The target is a DUF6455 domain-containing protein from Rhodobacterales: MDGSPDRLGDLSRHFWLARSVARVMGLNLSECIARGKLTEDQYARMITRCRAGGCAVMCEAWLATQTSRCDKAPSHCAIAEDLNRLAK

The starting binder is a 118-residue nanobody: EVQLVESGGGLVQPGGSLRLSCTASGMVSSSSIMGWYRQAPGNQRELAATIMPRGVAIYADSVKGRFTISRDKNTVYLQMNSLKPEDTAVYYCHLENPLPPGDYVDYWGQGTQVTVSS

A model of the two together, with the target as the first chain:
Amino acid sequence: MDGSPDRLGDLSRHFWLARSVARVMGLNLSECIARGKLTEDQYARMITRCRAGGCAVMCEAWLATQTSRCDKAPSHCAIAEDLNRLAK
Amino acid sequence: EVQLVESGGGLVQPGGSLRLSCTASGMVSSSSIMGWYRQAPGNQRELAATIMPRGVAIYADSVKGRFTISRDKNTVYLQMNSLKPEDTAVYYCHLENPLPPGDYVDYWGQGTQVTVSS
């Protein structure tokens, strides 16, 4: 229900989720920032979008099934476009 | 590896202020992200604030506007103003070092107790 005040997912959980999806894709977000592929402001906004996406449980379940590197972010991921762009 | 040394915790009254500091030493990446987590009794450890190498910060909603994180190279500070009893927790310094090709190593300080009580 999105008629209430801005309710974002837990910050710690979503930091971990974003980092974990990136890791499965072979991406290190800190290094993407260092290489200029991602600004620090863009990273902060990615985390907010991840928290707003409502997909945490599905994302955790998806992560639990990954046994090898993925080339693309899962379709349920609120930051899939960002991650897929960084993977190119 | 990396060692984190924290200071600045203590007991304060509601509305008071504290300043935490943490210095990282050892093999700290220039791409590392530093921050402060906190854990109240019976709760999970939660991120309060984090700061990236060039200074962009992210805050938990519960502390936004009251806490300010800042960083000078490998030293991170947390200025805590307008403290409330619900801010009572052990505060842990955190450092995330990248470990190529896509992994990280997380380092934690020993924790410093912050108690806000009238």

The site is mostly helical. Target residues Leu11, Phe15, Tyr43, Ala44 and Ile47 offer hydrophobic surface, while Arg19, Arg23, Asn28, Ser30, Glu31 and Glu40 offer charges and hydrogen-bonding groups.

Each candidate changes the running best, initially the starting nanobody, whose binding loops are CDR1, CDR2 and CDR3. Numbering is sequential along each chain and follows no antibody scheme. All structures and binding effects are computed rather than measured, so they may be mistaken.

## Candidate 1

Problem: Would Ser31 to Gly, Val56 to Thr and Pro98 to Ala, one change in each loop, weaken binding or strengthen it?

Solution: Strengthen it, the prediction says, and all three are kept. Thr56 preserves valine's branched shape and contacts with target Glu40, and its hydroxyl adds a hydrogen bond there. Gly31 loosens against target Ser30, while Ala98 additionally reaches target Glu31, which now bonds to the backbone of binder Gly102. No single change can be credited.

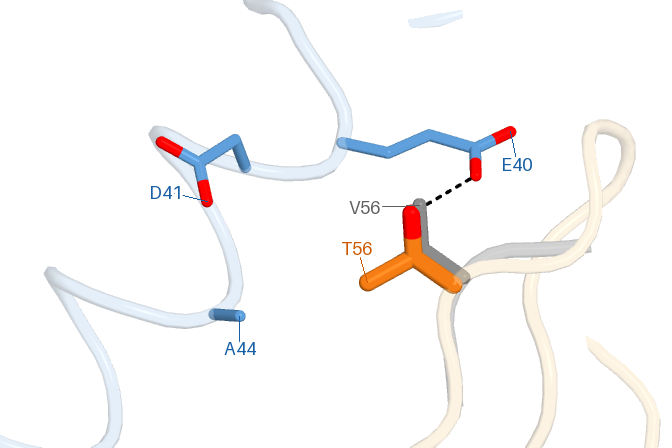
Val56 to Thr near target Glu40, Asp41 and Ala44, with the old side chain gray, the new orange and target residues blue. In every panel, a dashed line is a polar contact in that particular model; the description keeps to bonds found in a majority of the models.

## Candidate 2

Problem: With Ile33 to Pro, Thr50 to Ile and Glu96 to Tyr, would you expect a stronger or weaker binder?

Solution: Far weaker, as modelled. Pro33 in CDR1 largely loses hold of target Tyr43, while position 50 in CDR2 still meets target Phe15. Tyr96 in CDR3 rests against target Arg19 but lacks glutamate's salt bridge and its hydrogen bond to target Ser30. Proline may also distort its loop.

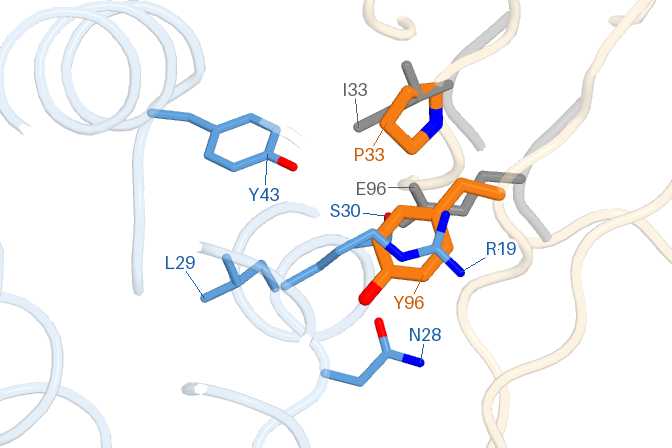
Glu96 to Tyr and Ile33 to Pro near target Arg19, Ser30 and Tyr43.

## Candidate 3

Problem: How does a candidate with Pro53 to Arg, Pro101 to Leu and Tyr104 to Arg compare with the running best?

Solution: Its predicted affinity falls short. In CDR3, Tyr104 lies against target Arg19, Arg23 and Asn28, whereas neither Arg104 nor Leu101 finds a lasting partner. The target's arginines plausibly repel another positive charge. Arg53 in CDR2 does gain a backbone hydrogen bond to target Glu40.

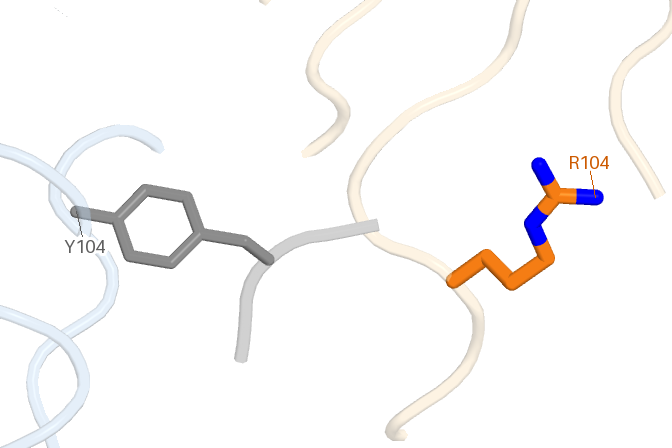
Tyr104 to Arg, with the old binder laid onto the new pose and no target residue close enough to draw.

## Candidate 4

Problem: Would a candidate with Arg54 to Lys, Ile58 to Leu and Tyr59 to Ile, all in CDR2, bind more weakly or more strongly?

Solution: More strongly, by prediction, and it becomes the running best. Leu58 keeps isoleucine's contacts with target Leu11, Phe15 and Ala44 and adds Ile47, suggesting that its branching better fits this hydrophobic patch. Contacts at binder positions 54 and 59 are unchanged.

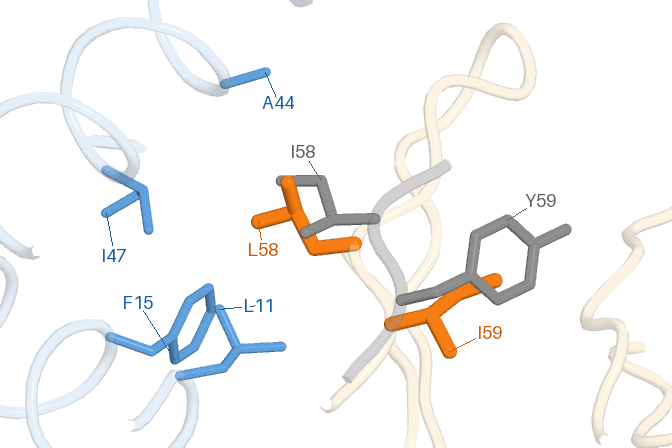
Ile58 to Leu and Tyr59 to Ile near target Leu11, Phe15, Ala44 and Ile47.

## Candidate 5

Problem: If Pro53 to Ile, Thr56 to Tyr and Pro101 to Ile were made, would you call the result stronger or weaker?

Solution: Much weaker in predicted binding. Tyr56 trades threonine's side-chain hydrogen bond to target Glu40 for one to Asp41. Its ring also reaches target Ala44, which binder Met52 leaves, perhaps through crowding. Ile53 gains a backbone bond to target Glu40 and Ile101 disengages. Removing both prolines may loosen the loops.

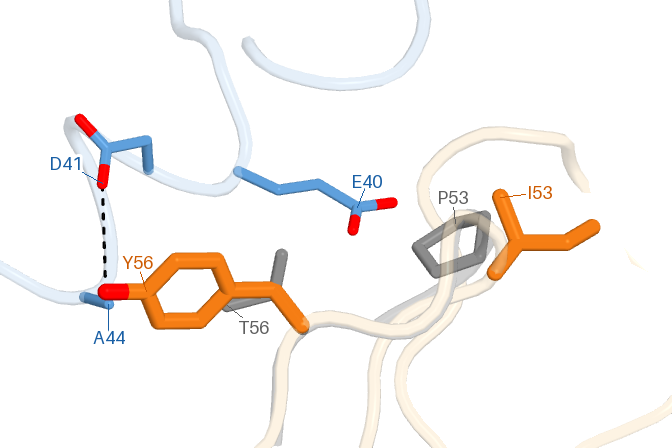
Thr56 to Tyr and Pro53 to Ile near target Glu40, Asp41 and Ala44.

## Candidate 6

Problem: How does reverting Ile59 to Tyr affect affinity?

Solution: The prediction closely matches the running best, so Ile59 stays. Either side chain only grazes the target, although binder Leu58 loses target Phe15 here. Position 59 therefore probably contributes little to candidate 4's gain.

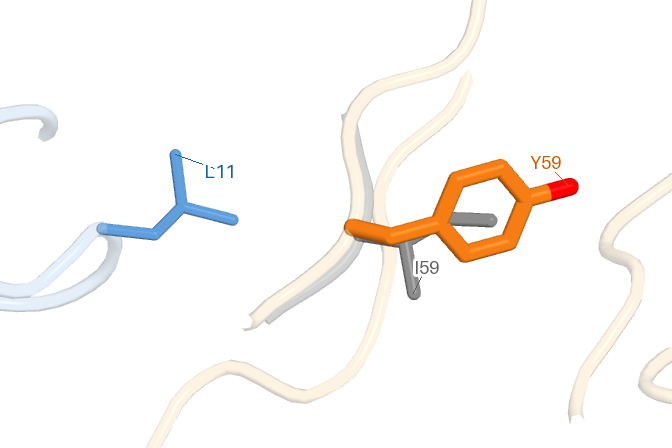
Ile59 to Tyr near target Leu11.

## Candidate 7

Problem: Would Lys54 to Arg, Gly102 to Tyr and Asp106 to Trp make binding weaker or stronger?

Solution: Weaker, as computed. In CDR3, neutral Trp106 cannot keep aspartate's salt bridge to target Arg19, and Tyr102 loses glycine's backbone bond to target Glu31. Neither large ring packs firmly in return. Arg54 contacts target Glu40 just as lysine does.

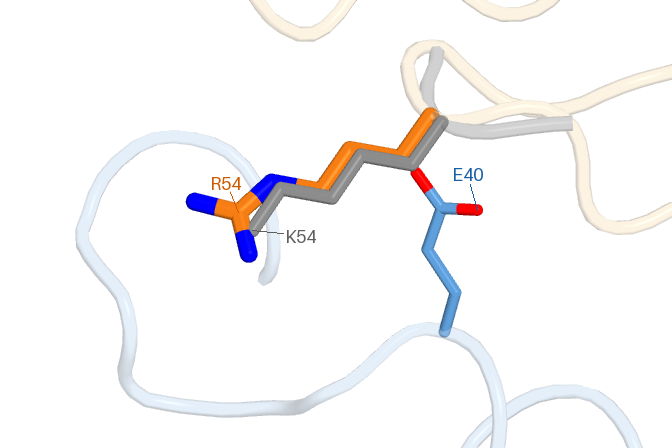
Lys54 to Arg near target Glu40.

## Candidate 8

Problem: If you reverted Lys54 to Arg, Leu58 to Ile and Ala98 to Pro, would the binder be stronger or weaker?

Solution: It is predicted to be far weaker. Ile58 gains target Tyr43 but gives up Phe15 and Ile47. Target Glu31 loses both its packing with binder position 98 and its bond to binder Gly102. With contacts at 54 unchanged, Leu58, Ala98 or both probably matter.

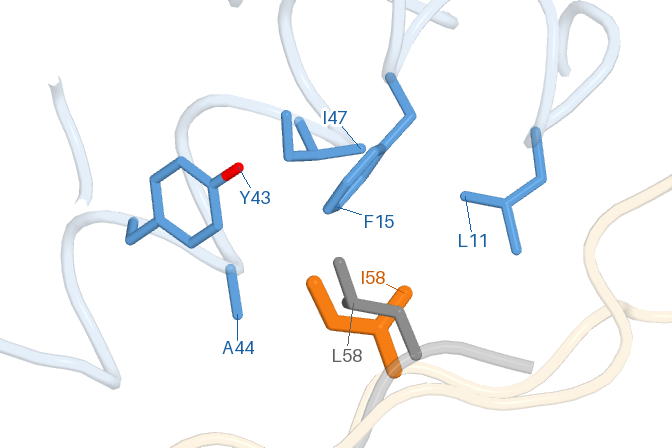
Leu58 to Ile among target Leu11, Phe15, Tyr43, Ala44 and Ile47.

## Candidate 9

Problem: How does combining Pro53 to Gly, Leu58 to Ile, Glu96 to Ser and Tyr104 to His compare with the running best?

Solution: It falls far short in modelled affinity. Ile58 again misses target Phe15 and Ile47, short Ser96 no longer reaches target Arg19, and His104 holds none of tyrosine's contacts. Gly53 adds a backbone bond to target Glu40. The separate costs cannot be untangled.

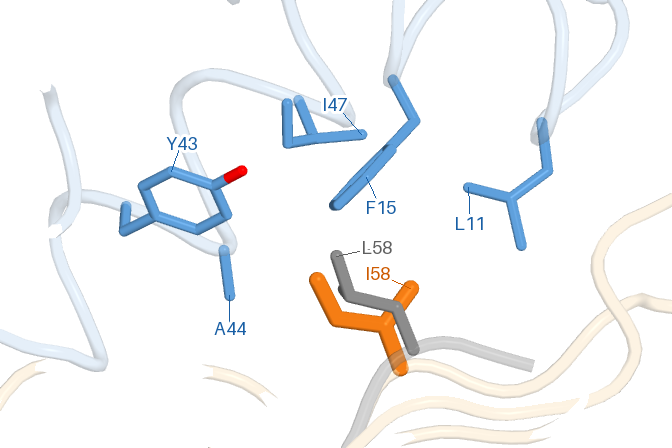
Leu58 to Ile beside target Leu11, Phe15, Tyr43, Ala44 and Ile47.

## Candidate 10

Problem: Would a nanobody with Ser30 to Arg, Gly31 to Asn and Leu58 to Thr bind more weakly or more strongly?

Solution: Much more weakly, by prediction. Smaller, more polar Thr58 retains only target Leu11 from the hydrophobic patch, a likely source of the loss. In CDR1, Asn31 settles against target Ala34, while Arg30 finds no stable partner.

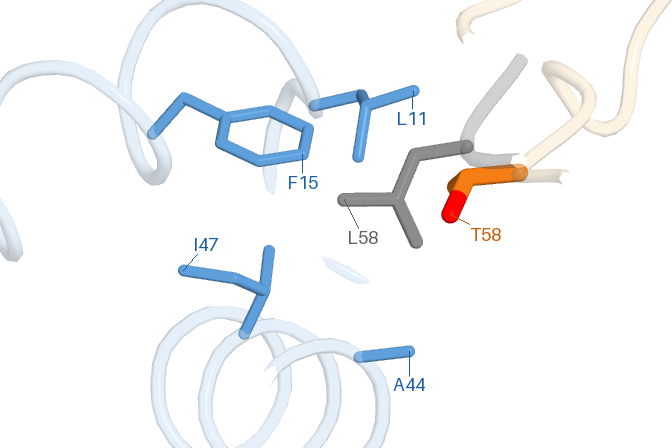
Leu58 to Thr near target Leu11, Phe15, Ala44 and Ile47.

## Candidate 11

Problem: Given Met52 to Arg, Ala98 to Glu and Gly102 to Thr, would you expect stronger or weaker binding?

Solution: Far weaker is the prediction, and the pose is too uncertain to read new contacts. In the running best, Met52 in CDR2 lies against target Glu40, Tyr43 and Ala44, while binder Ala98 and Gly102 meet target Glu31. Burying arginine or placing glutamate beside glutamate could be costly.

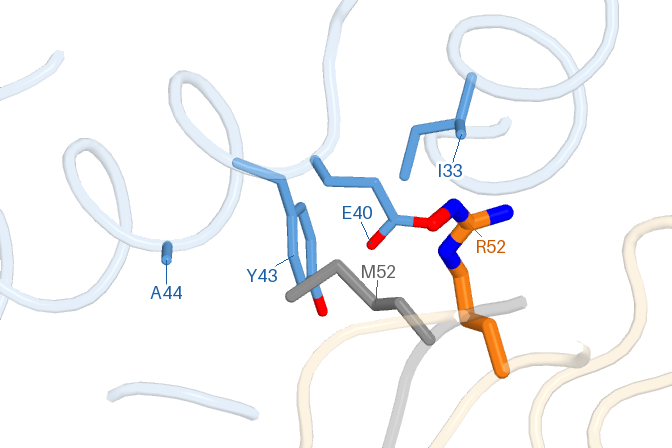
Met52 to Arg with target Ile33, Glu40, Tyr43 and Ala44.

## Candidate 12

Problem: How does Glu96 to Ile alone compare with the running best?

Solution: Predicted affinity is about equal, and Glu96 stays. Isoleucine gives up the salt bridge to target Arg19 and the hydrogen bond to target Ser30, but lies against target Phe15 and Arg19. Hydrophobic contact apparently compensates, so this salt bridge seems replaceable.

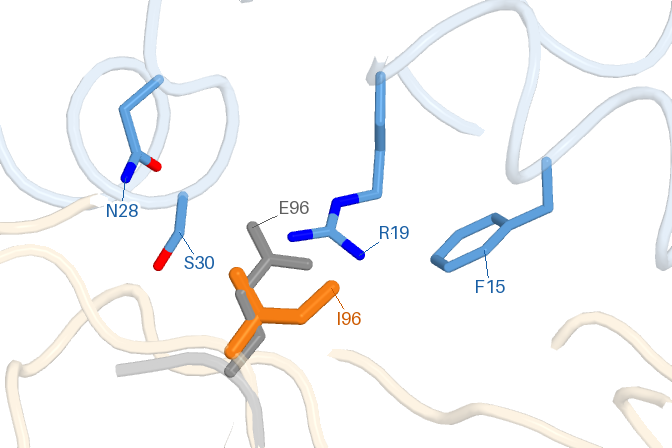
Glu96 to Ile near target Phe15, Arg19, Asn28 and Ser30.

## Candidate 13

Problem: Would changing the binder's Ser30 to Ile, Ile33 to Glu, Gly55 to His and Ile59 to Phe weaken binding or strengthen it?

Solution: Weaken it, as modelled. Glu33 exchanges packing against target Tyr43 for a hydrogen bond to target Ser30, and the His55 backbone bonds to target Glu40. Binder positions 30 and 59 stay peripheral, but Leu58 loses target Leu11 and Ile47. The polar gains may not repay the lost packing.

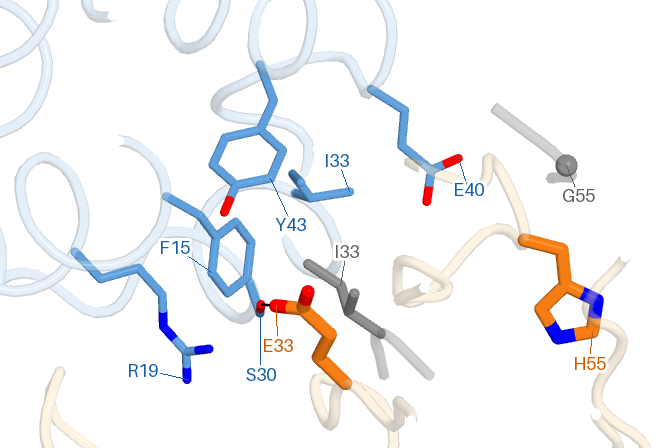
Ile33 to Glu and Gly55 to His near target Ser30, Glu40 and Tyr43.

## Candidate 14

Problem: If Asp106 to Glu were the only change, would you call the binder stronger or weaker?

Solution: Stronger, by prediction, and the change is kept. Glutamate preserves the salt bridge to target Arg19, and its extra carbon may ease the geometry. Binder framework residue Tyr37 shifts its hydrogen bond from target Trp16 to Arg19, and binder Asn97 gains a backbone bond to target Asn28.

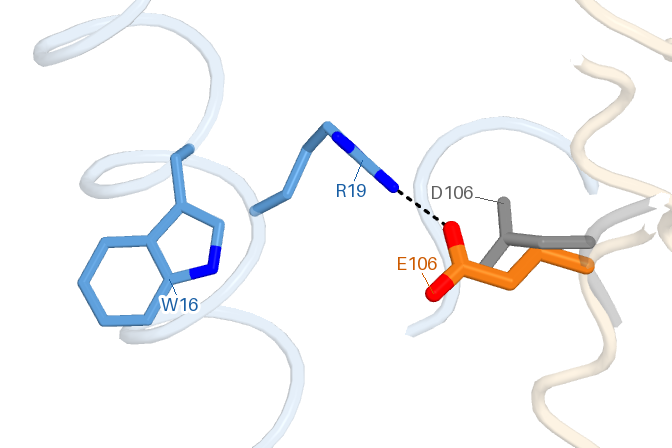
Asp106 to Glu near target Trp16 and Arg19.

## Candidate 15

Problem: How does a candidate with Ile59 to Tyr, Glu96 to Asp and Asn97 to Gln compare in affinity?

Solution: It is predicted to fall far below the running best. Shorter Asp96 keeps the salt bridge to target Arg19 but holds target Ser30 only through a backbone bond. Gln97 loses the bond to target Asn28, and Tyr59 remains peripheral. These modest losses do not readily explain so large a drop.

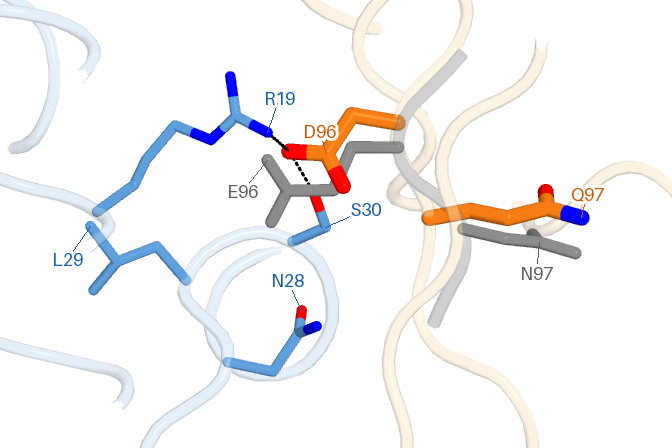
Glu96 to Asp and Asn97 to Gln near target Arg19, Asn28, Leu29 and Ser30.

## Candidate 16

Problem: Would Glu96 to Asp, Asn97 to Gln, Pro100 to Arg and Val105 to Thr, all in CDR3, give weaker or stronger binding?

Solution: Stronger, as computed, and all four are kept. Asp96 and Gln97 behave as in candidate 15, and neither Arg100 nor Thr105 steadily touches the target. Elsewhere, binder Gly31, Pro53 and Ala98 gain contacts with target Ser30, Glu40 and Asn28, respectively. The loops may settle differently, but the changed residues' own contacts leave the gain unexplained.

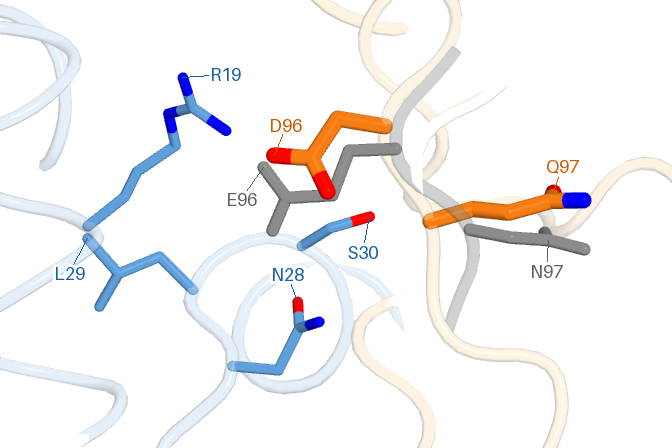
Glu96 to Asp and Asn97 to Gln beside target Arg19, Asn28, Leu29 and Ser30.

## What the predictions favor

Candidate 16 is the overall best, with a confidently modelled interface and far stronger predicted binding than the start: EVQLVESGGGLVQPGGSLRLSCTASGMVSSGSIMGWYRQAPGNQRELAATIMPKGTALIADSVKGRFTISRDKNTVYLQMNSLKPEDTAVYYCHLDQALRPGDYTEYWGQGTQVTVSS

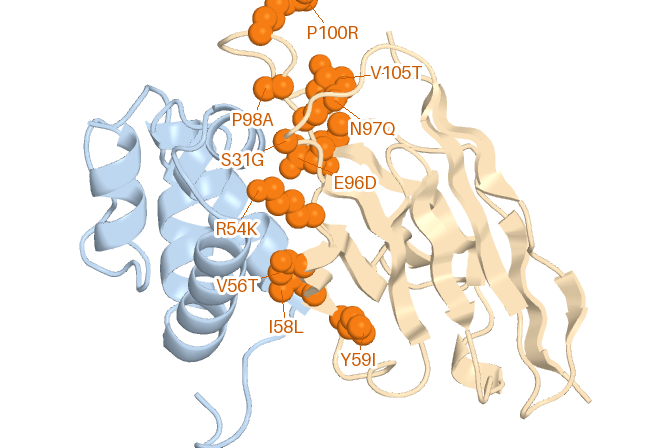
The final complex, with the target pale blue, the binder pale orange and side chains that differ from the start as orange spheres.

The predictions favor covering the target's hydrophobic surface with binder Leu58, supported by Ile33, Leu47, Thr50 and Met52. Around target Glu40, they favor CDR2 backbone hydrogen bonds and a compact hydroxyl side chain at 56.

In CDR3, they favor aromatic Tyr104 near target Arg23 and Asn28, small Ala98 beside target Glu31, and glutamate at 106 facing target Arg19, the only gain isolated by a single change. Position 96 accepts an acid or isoleucine, depending on context.

The warnings come from combined changes and are therefore tentative. Avoid isoleucine or threonine at 58, bulky rings at 56, 102 or 106, charges at binder 33 or 52, and arginine or histidine in place of Tyr104.